Mutational analysis of a minibinder against Gracilibacillus halophilus RNA pseudouridylate synthase

The target is RNA pseudouridylate synthase from Gracilibacillus halophilus.

Target sequence: MLIAKHRLSHSILFQDQQVGRIHRSYFACISGHMAQTQGTIDEPIGRKPGSIIERQVHVDGKCAVTDYHVIKQEEKYSFVEVKLRTGRTHQIRVHFAYIGHPLLGDDLYGDDQTLMNRHALHCYDLSFVHPLTGEEMTFSQPLPADMRKFL

Starting binder sequence: DALEEFERKQREALEKYKEDDEDMNEVFAETMRLLRALALSSSKLGEDEEMLAEVAQAFFEMFDEN

Predicted starting complex, target first:
Amino acid sequence: MLIAKHRLSHSILFQDQQVGRIHRSYFACISGHMAQTQGTIDEPIGRKPGSIIERQVHVDGKCAVTDYHVIKQEEKYSFVEVKLRTGRTHQIRVHFAYIGHPLLGDDLYGDDQTLMNRHALHCYDLSFVHPLTGEEMTFSQPLPADMRKFL
Amino acid sequence: DALEEFERKQREALEKYKEDDEDMNEVFAETMRLLRALALSSSKLGEDEEMLAEVAQAFFEMFDEN
Repeated sequence: MLIAKHRLSHSILFQDQQVGRIHRSYFACISGHMAQTQGTIDEPIGRKPGSIIERQVHVDGKCAVTDYHVIKQEEKYSFVEVKLRTGRTHQIRVHFAYIGHPLLGDDLYGDDQTLMNRHALHCYDLSFVHPLTGEEMTFSQPLPADMRKFL
Repeated sequence: DALEEFERKQREALEKYKEDDEDMNEVFAETMRLLRALALSSSKLGEDEEMLAEVAQAFFEMFDEN
């Protein structure tokens, strides 16, 4: 097969530098007030012994890094923006529970379901480099109604 | 059958994520490599945008679980 010079050459260069770069932004409603208005949670995550579903912070876990900044604080909760450097199972839920601020409505890692009936988490923005053209792609979705009331 | 091979390999990557506590960023990267391979092996390059949008939507749904 003849290599189409500008298409395959472009793809090869793109493959080496940019494939797999993804940026994800979330909104979350966490219990209580944060002491800092922005920060990083850098704690390894592994499986919880005796559970097939739950995860936990554990020194022998896999690298997990979560960045956050507080958008708004109310009497019982904070509304935060979250950006992930890694994507471990339940990472946002586990990390915020670990620092004492579980997500509202979280049935695995939280203790209060009165304000919401599911964990209060929403990926609102996803960006990555197009796998063929190298152009930045951005996909967004609006905040769902059950979370809009907290903003 | 290139589409079927893409779908099979993408399912395998997702199953490995669920079983082995892999990084979802790595699953996404593998999916992008598979999409590139599919597009290079296919004469229907215009269909790549629809497939990319479907893949992005599927990842949105999974991301809300984290």

Every structure and effect described here is a computed prediction, and none rests on a binding measurement.

1. D21N with L52Y leaves the modelled likelihood of binding about unchanged, so the starting design remains the reference, the best design so far. In the binder's loop after helix 1, D21 forms salt bridges with target R47 and R55, whereas neutral N21 only grazes the target. On helix 3, Y52 keeps the leucine's contacts with target F128, H130 and P131 and adds M137. The mutations may each matter little, or may offset one another.

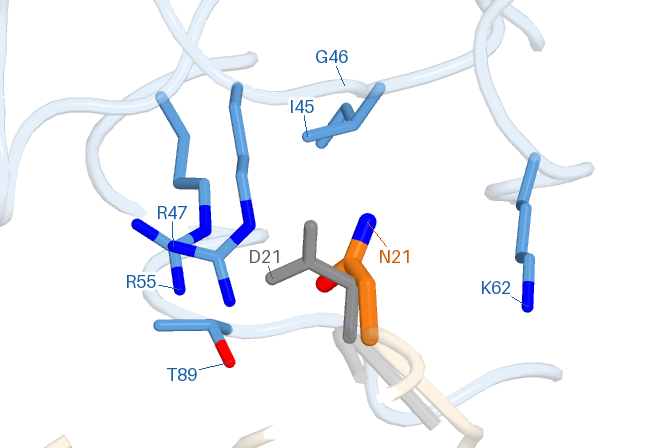
D21N near target R47, R55 and K62, with the old side chain gray, the new one orange and target residues blue. Here and below, any dashes link polar atoms that lie close in one sampled model; the text goes by what most predictions agree on, which may be fewer bonds.

2. The F60M variant is more likely to bind, by the model, and becomes the reference. On binder helix 3, F60 lies against target C123, L126, F139, S140 and Q141. Methionine retains these neighbors and also reaches target D125, while binder Y17 gains contact with target T89. A flexible, still hydrophobic side chain may follow these target strands better than a rigid ring.

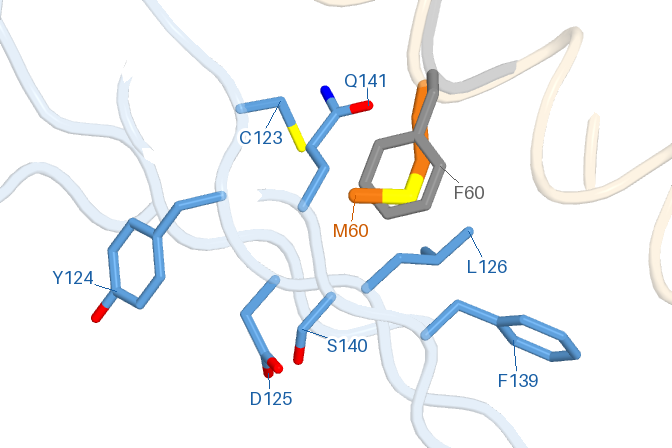
F60M among target residues C123 to L126 and F139 to Q141.

3. N25R with N66M is expected to hurt greatly and is not kept. Binder N25, early in helix 2, rests on target I22 and hydrogen-bonds to R24 and the R85 backbone; the binder's terminal N66 bonds to the backbone of target H90. The variant adopts a different pose in which neither new residue holds a stable contact. An arginine beside target R24 could be repelled, but the two mutations are not separated.

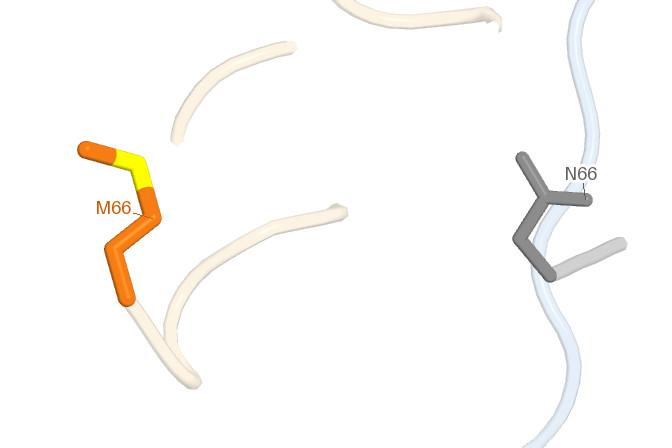
N66M, with the old binder laid onto the new pose and no target residue close enough to draw.

4. E65M is expected neither to help nor to hurt, and the reference stands. At the end of binder helix 3, E65 only brushes target R93 and H119, and methionine likewise brushes H119. The glutamate's charge appears to contribute little.

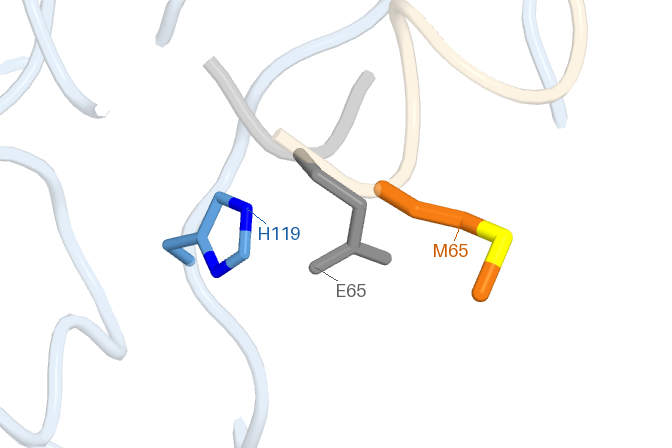
E65M beside target H119.

5. With M24Y and A39E, both on helix 2, the design is less likely to bind, by the model, and the pair is dropped. Binder Y24 preserves the main-chain hydrogen bond with target G87 but shifts its packing from G87 to T89. Binder E39 meets target L132 as alanine does, placing a charge against a hydrophobic side chain. Either change could be responsible, and packing is also lost elsewhere, including that of binder Y17 on target T89.

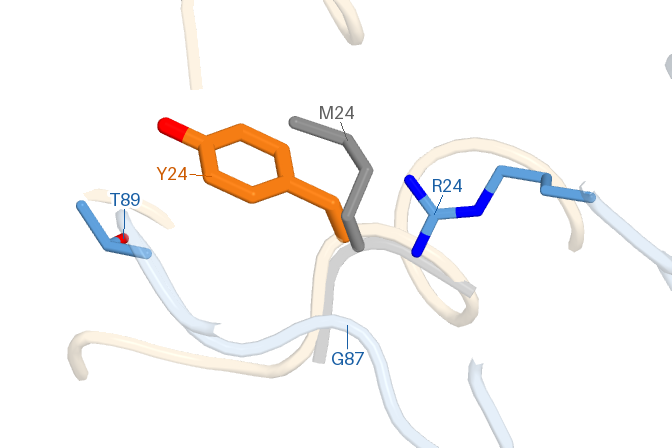
M24Y with target R24, G87 and T89.

6. F28Q makes the design far less likely to bind, by the model, and is discarded. F28 projects from binder helix 2 onto target I22 and F128; with glutamine there, the binder can no longer be placed reliably. This single mutation suggests that covering the hydrophobic patch is central to the interface, and that a polar amide cannot stand in for the phenyl ring.

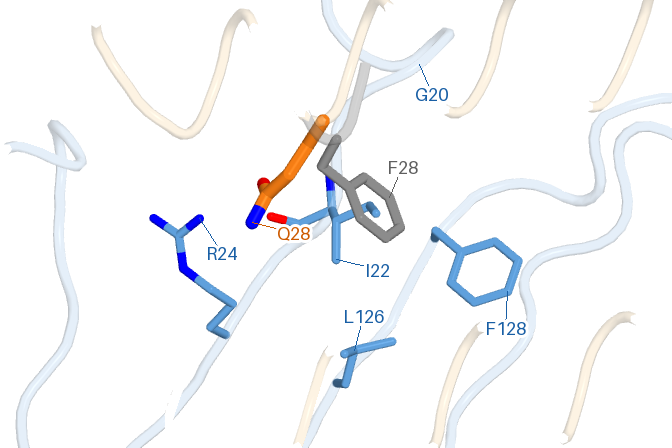
F28Q with target G20, I22, R24, L126 and F128.

7. E65D has no appreciable predicted effect and is not adopted. The shorter acid at the end of binder helix 3 makes only glancing contact with target H90, R93 and H119, and binder Y17 loses its hydrogen bond to the target T89 backbone. Together with E65M, this points to a tolerant position.

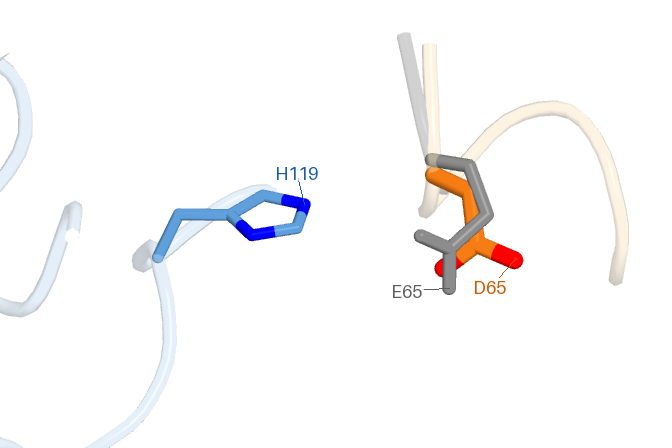
E65D beside target H119.

8. D23N combined with R36L is expected to hurt severely, leaving the reference in place. Binder loop residue D23 lies along target T86, G87 and R88 and hydrogen-bonds to the G87 backbone. R36, on binder helix 2, contacts target Q15, P131 and L132 and forms a salt bridge with D16. With both charges removed, the pose changes and neither replacement stays in contact. These polar interactions may help orient the binder, though their individual roles are unresolved.

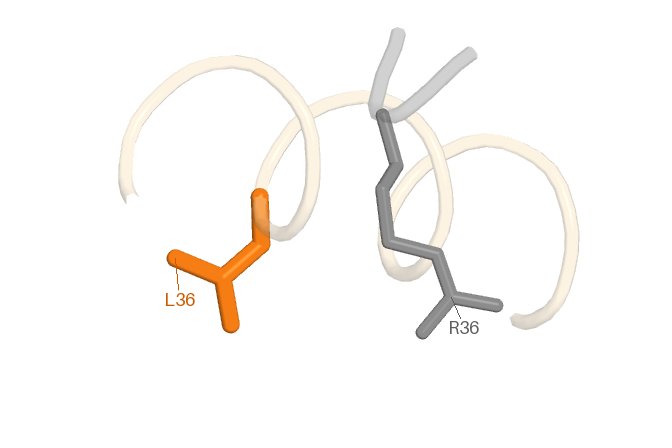
R36L, with the old binder overlaid on the new pose and no target residue within drawing range.

9. Q57N with D64S is expected to help, and both helix 3 mutations enter the reference. Binder position 57 stays peripheral, near target Q141. S64 keeps the aspartate's hydrogen bond to the target C123 backbone but gives up contacts with H119 and H122. Meanwhile, the backbone of binder E65 bonds to target H119, and binder M60 gains target Y124. A small, neutral hydroxyl may suit this site better than a carboxylate, but neither mutation is tested alone.

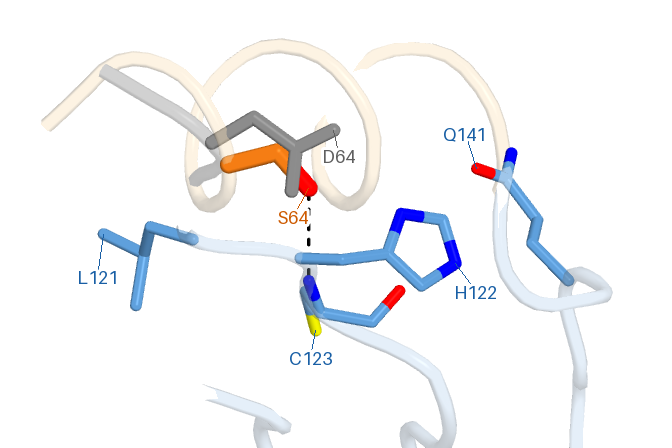
D64S with target L121, H122, C123 and Q141.

10. The S64T variant is less likely to bind, by the model, so serine stays. Threonine maintains the bond to the target C123 backbone, and adds packing against target H122 and a main-chain bond to H119. These local gains do not explain the result. The branched side chain might shift the binder, since its Y17 and L40 lose packing against target T89 and L8, respectively.

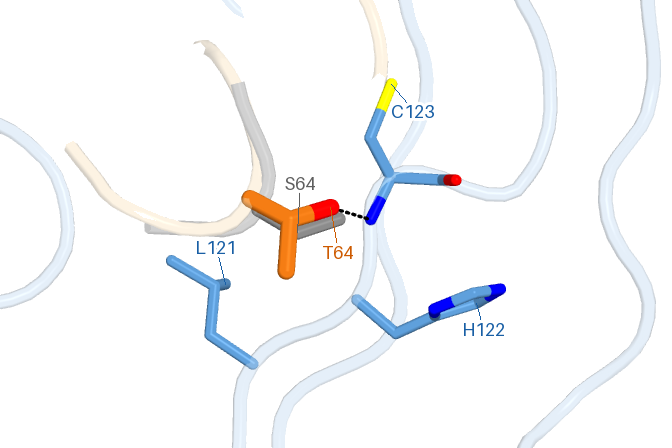
S64T with target L121, H122 and C123.

11. Introducing E49Q and L52Q into helix 3 is expected to hurt greatly, and neither is retained. In the reference, binder E49 hydrogen-bonds to target H130, and binder L52 sits against target F128, H130 and P131. The variant has no dependable predicted placement. Loss of hydrophobic cover at position 52 is a plausible cause, although removal of the charge at 49 may contribute.

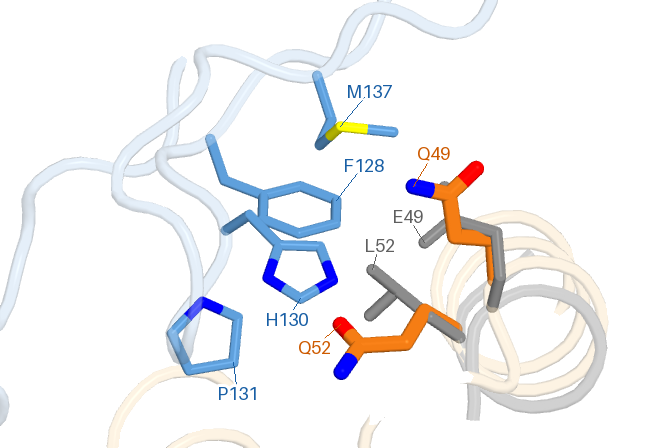
L52Q and E49Q with target F128, H130, P131 and M137.

12. F63M makes binding more likely, by the model, and is carried forward. Near the end of binder helix 3, methionine keeps the ring's contacts with target R24, Y26 and C123 while releasing I22 and L126. Binder M24 now reaches target R24, and binder R36 trades its salt bridge with target D16 for packing on F14 and a bond to the P131 backbone. The slimmer side chain may let the helices settle more favorably, even with some contacts lost.

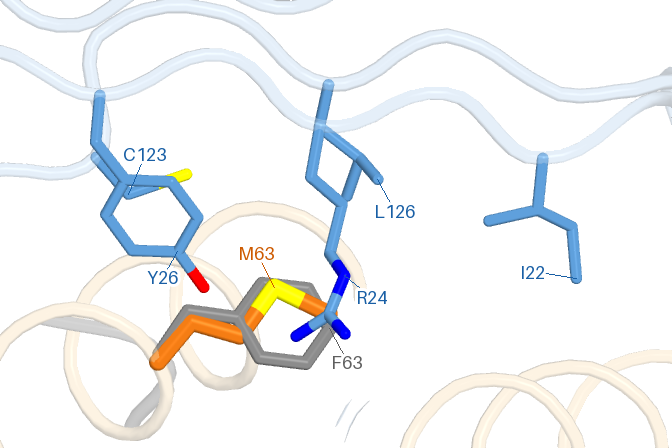
F63M with target I22, R24, Y26, C123 and L126.

13. K18Q together with E22Q is expected to hurt and is set aside. Position 18, on binder helix 1, bonds to target R47 through its backbone before and after. Binder loop position 22 remains at the fringe of target K62, G87 and R88. These unchanged contacts offer no explanation, although removing an acid near a basic loop could reduce attraction. Elsewhere, binder M24 and R36 lose their packing on target R24 and F14, respectively.

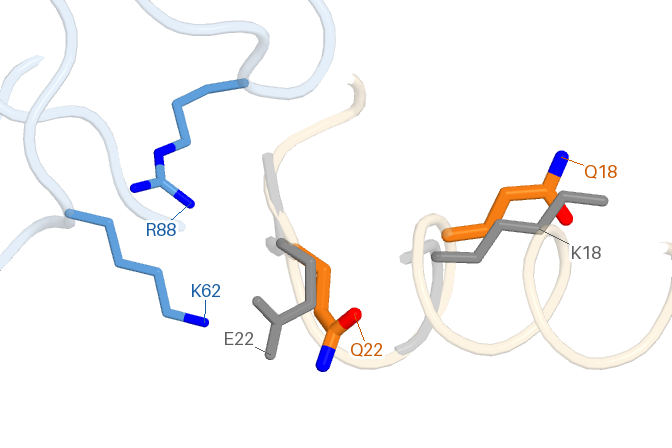
K18Q and E22Q with target K62 and R88.

14. The variant carrying D48N and A56Y is much less likely to bind, by the model, and the reference is unchanged. On binder helix 3, position 48 has only marginal contact with target L132 in either form. Y56 meets target F128 and F139, as alanine does, but with far more bulk, and binder F28 loses target L126. Crowding at position 56 is the likelier cause, though the pair does not isolate it.

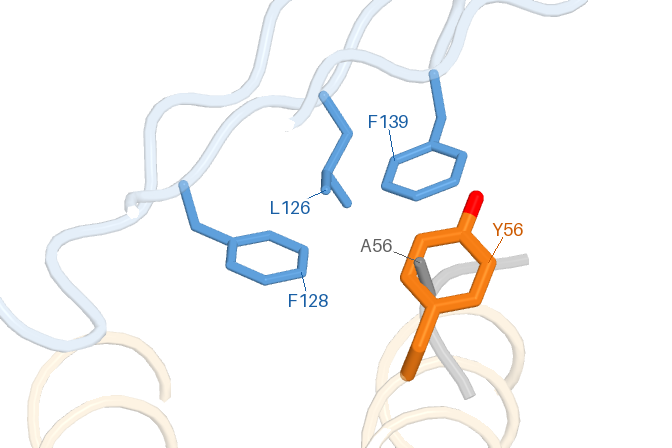
A56Y with target L126, F128 and F139.

15. E19Q with M32E is expected to hurt badly and is not kept. E19, on binder helix 1, bonds to target R47 through its backbone, which glutamine could in principle also do. M32, on binder helix 2, covers target Q18, F128 and P131. The variant yields no trustworthy arrangement of the complex, perhaps because glutamate brings a charge onto a largely nonpolar surface. Losing an acid near target R47 may also matter.

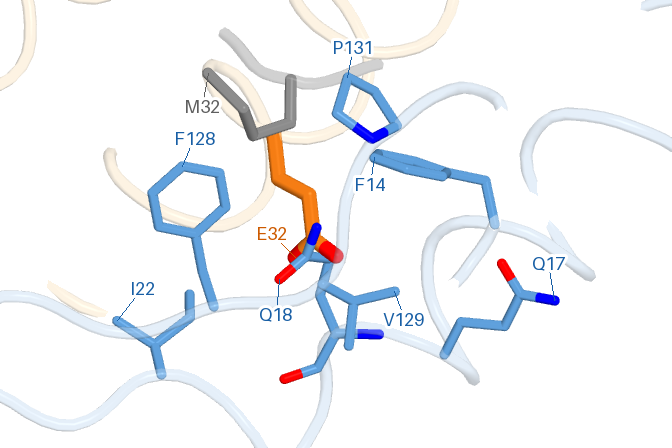
M32E, with the variant laid onto the earlier design's pose, near target F14, Q18, F128 and P131.

16. L52W leaves the design far less likely to bind, by the model, so leucine is retained. Tryptophan stays against target H130 and P131 and gains a hydrogen bond to H130, but loses the leucine's contact with F128. Binder F28 also parts from target L126. Since tyrosine keeps the target F128 contact and is tolerated alongside D21N, the difficulty is probably the size and shape of the indole rather than aromatic character.

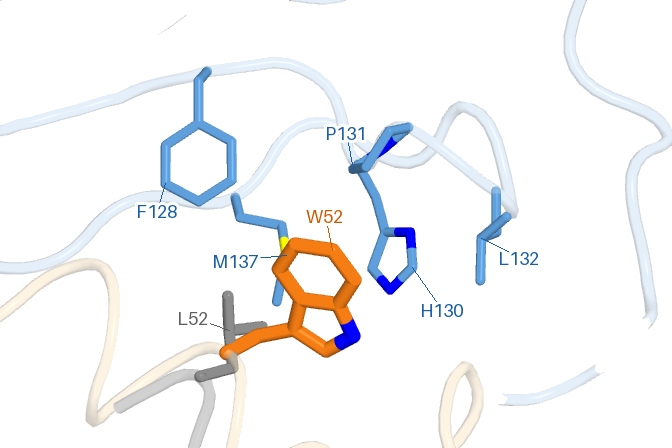
L52W with target F128, H130, P131, L132 and M137.

17. The adjacent helix 2 mutations F28H and A29I are expected to hurt greatly and are dropped. In the reference, binder F28 lies on target I22, L126 and F128, and binder A29 on target Q18. The variant's position on the target is uncertain. As with F28Q, a more polar residue may cover the hydrophobic patch poorly, but the added bulk of isoleucine could also interfere.

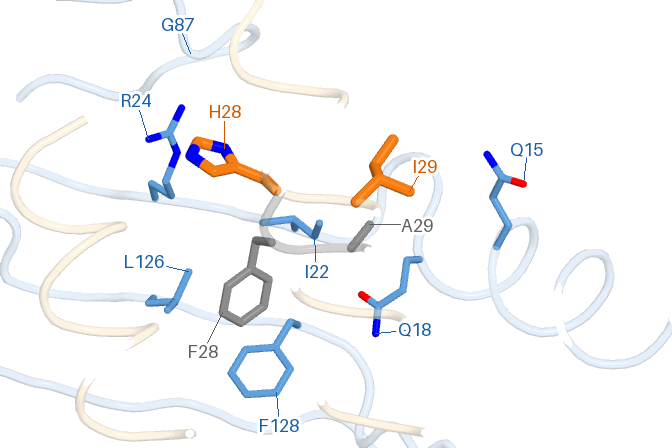
F28H and A29I, with the variant laid onto the earlier design's pose, near target Q18, I22, L126 and F128.

18. The L52I variant is about as likely to bind as the reference, by the model, and does not replace it. Isoleucine preserves packing on target F128, H130 and P131 and extends to M137. This fits the inference that position 52 needs hydrophobic contact with target F128, while reaching M137 brings no evident benefit.

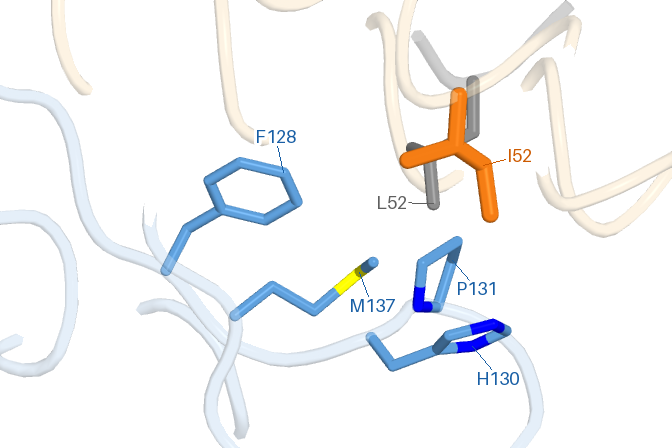
L52I with target F128, H130, P131 and M137.

19. A53P is expected to make little difference and is not carried forward. Both residues contact target F139 from binder helix 3. Proline usually strains a helix, and binder E49 does lose its hydrogen bond and packing with target H130, while the backbone of binder K18 gains a bond to target R55. The H130 hydrogen bond thus appears dispensable in this setting.

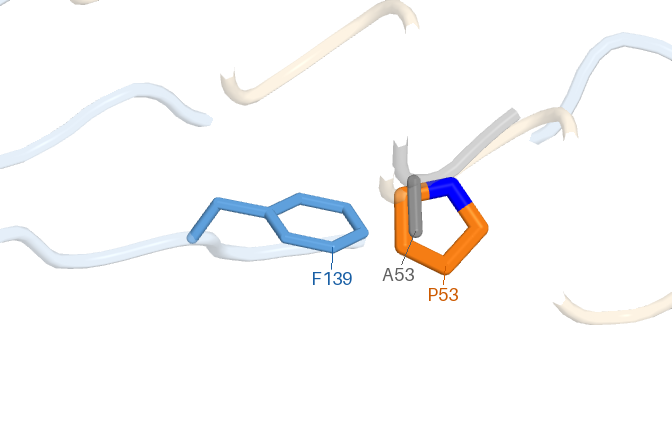
A53P beside target F139.

The best design overall is variant 12, which carries Q57N, F60M, F63M and D64S. By the model, it is far more likely to bind than the starting design, and its interface is predicted with confidence.

Final binder sequence: DALEEFERKQREALEKYKEDDEDMNEVFAETMRLLRALALSSSKLGEDEEMLAEVANAFMEMMSEN

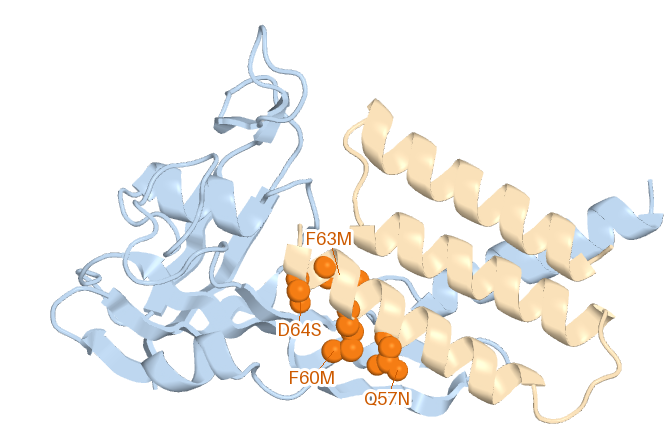
The final complex, with the target pale blue, the binder pale orange and side chains that differ from the start as orange spheres.

The predictions favor a binder that covers the target surface around I22, L126, F128, P131 and F139 with closely fitted hydrophobic side chains. The clearest requirements are phenylalanine at binder position 28 and a moderately sized hydrophobe, such as leucine or isoleucine, at 52. Methionine at 32 and alanine at 56 also appear worth keeping, although that evidence comes from paired mutations. Along the target strands bearing Y26 and C123, methionine is preferred to phenylalanine at both binder positions 60 and 63. At 64, serine bonds to the target C123 backbone and is favored over threonine and, in combination with Q57N, over aspartate.

Around this core, the favored design holds polar contacts from binder D23 to target G87, binder N25 to target R24, binder R36 to target P131 and binder N66 to target H90, each probed only in paired mutations. Binder residues 18 to 21 engage the basic target residues R47, R55 and K62, largely through backbone hydrogen bonds, and the D21 salt bridges are not shown to be essential. Binder position 65 tolerates change, and 53 accepts proline. The predictions argue against polar or charged side chains on the hydrophobic patch, tryptophan at binder position 52 and probably a large ring at 56. An added contact is no guarantee of better predicted binding, and fit to the surface appears to matter more.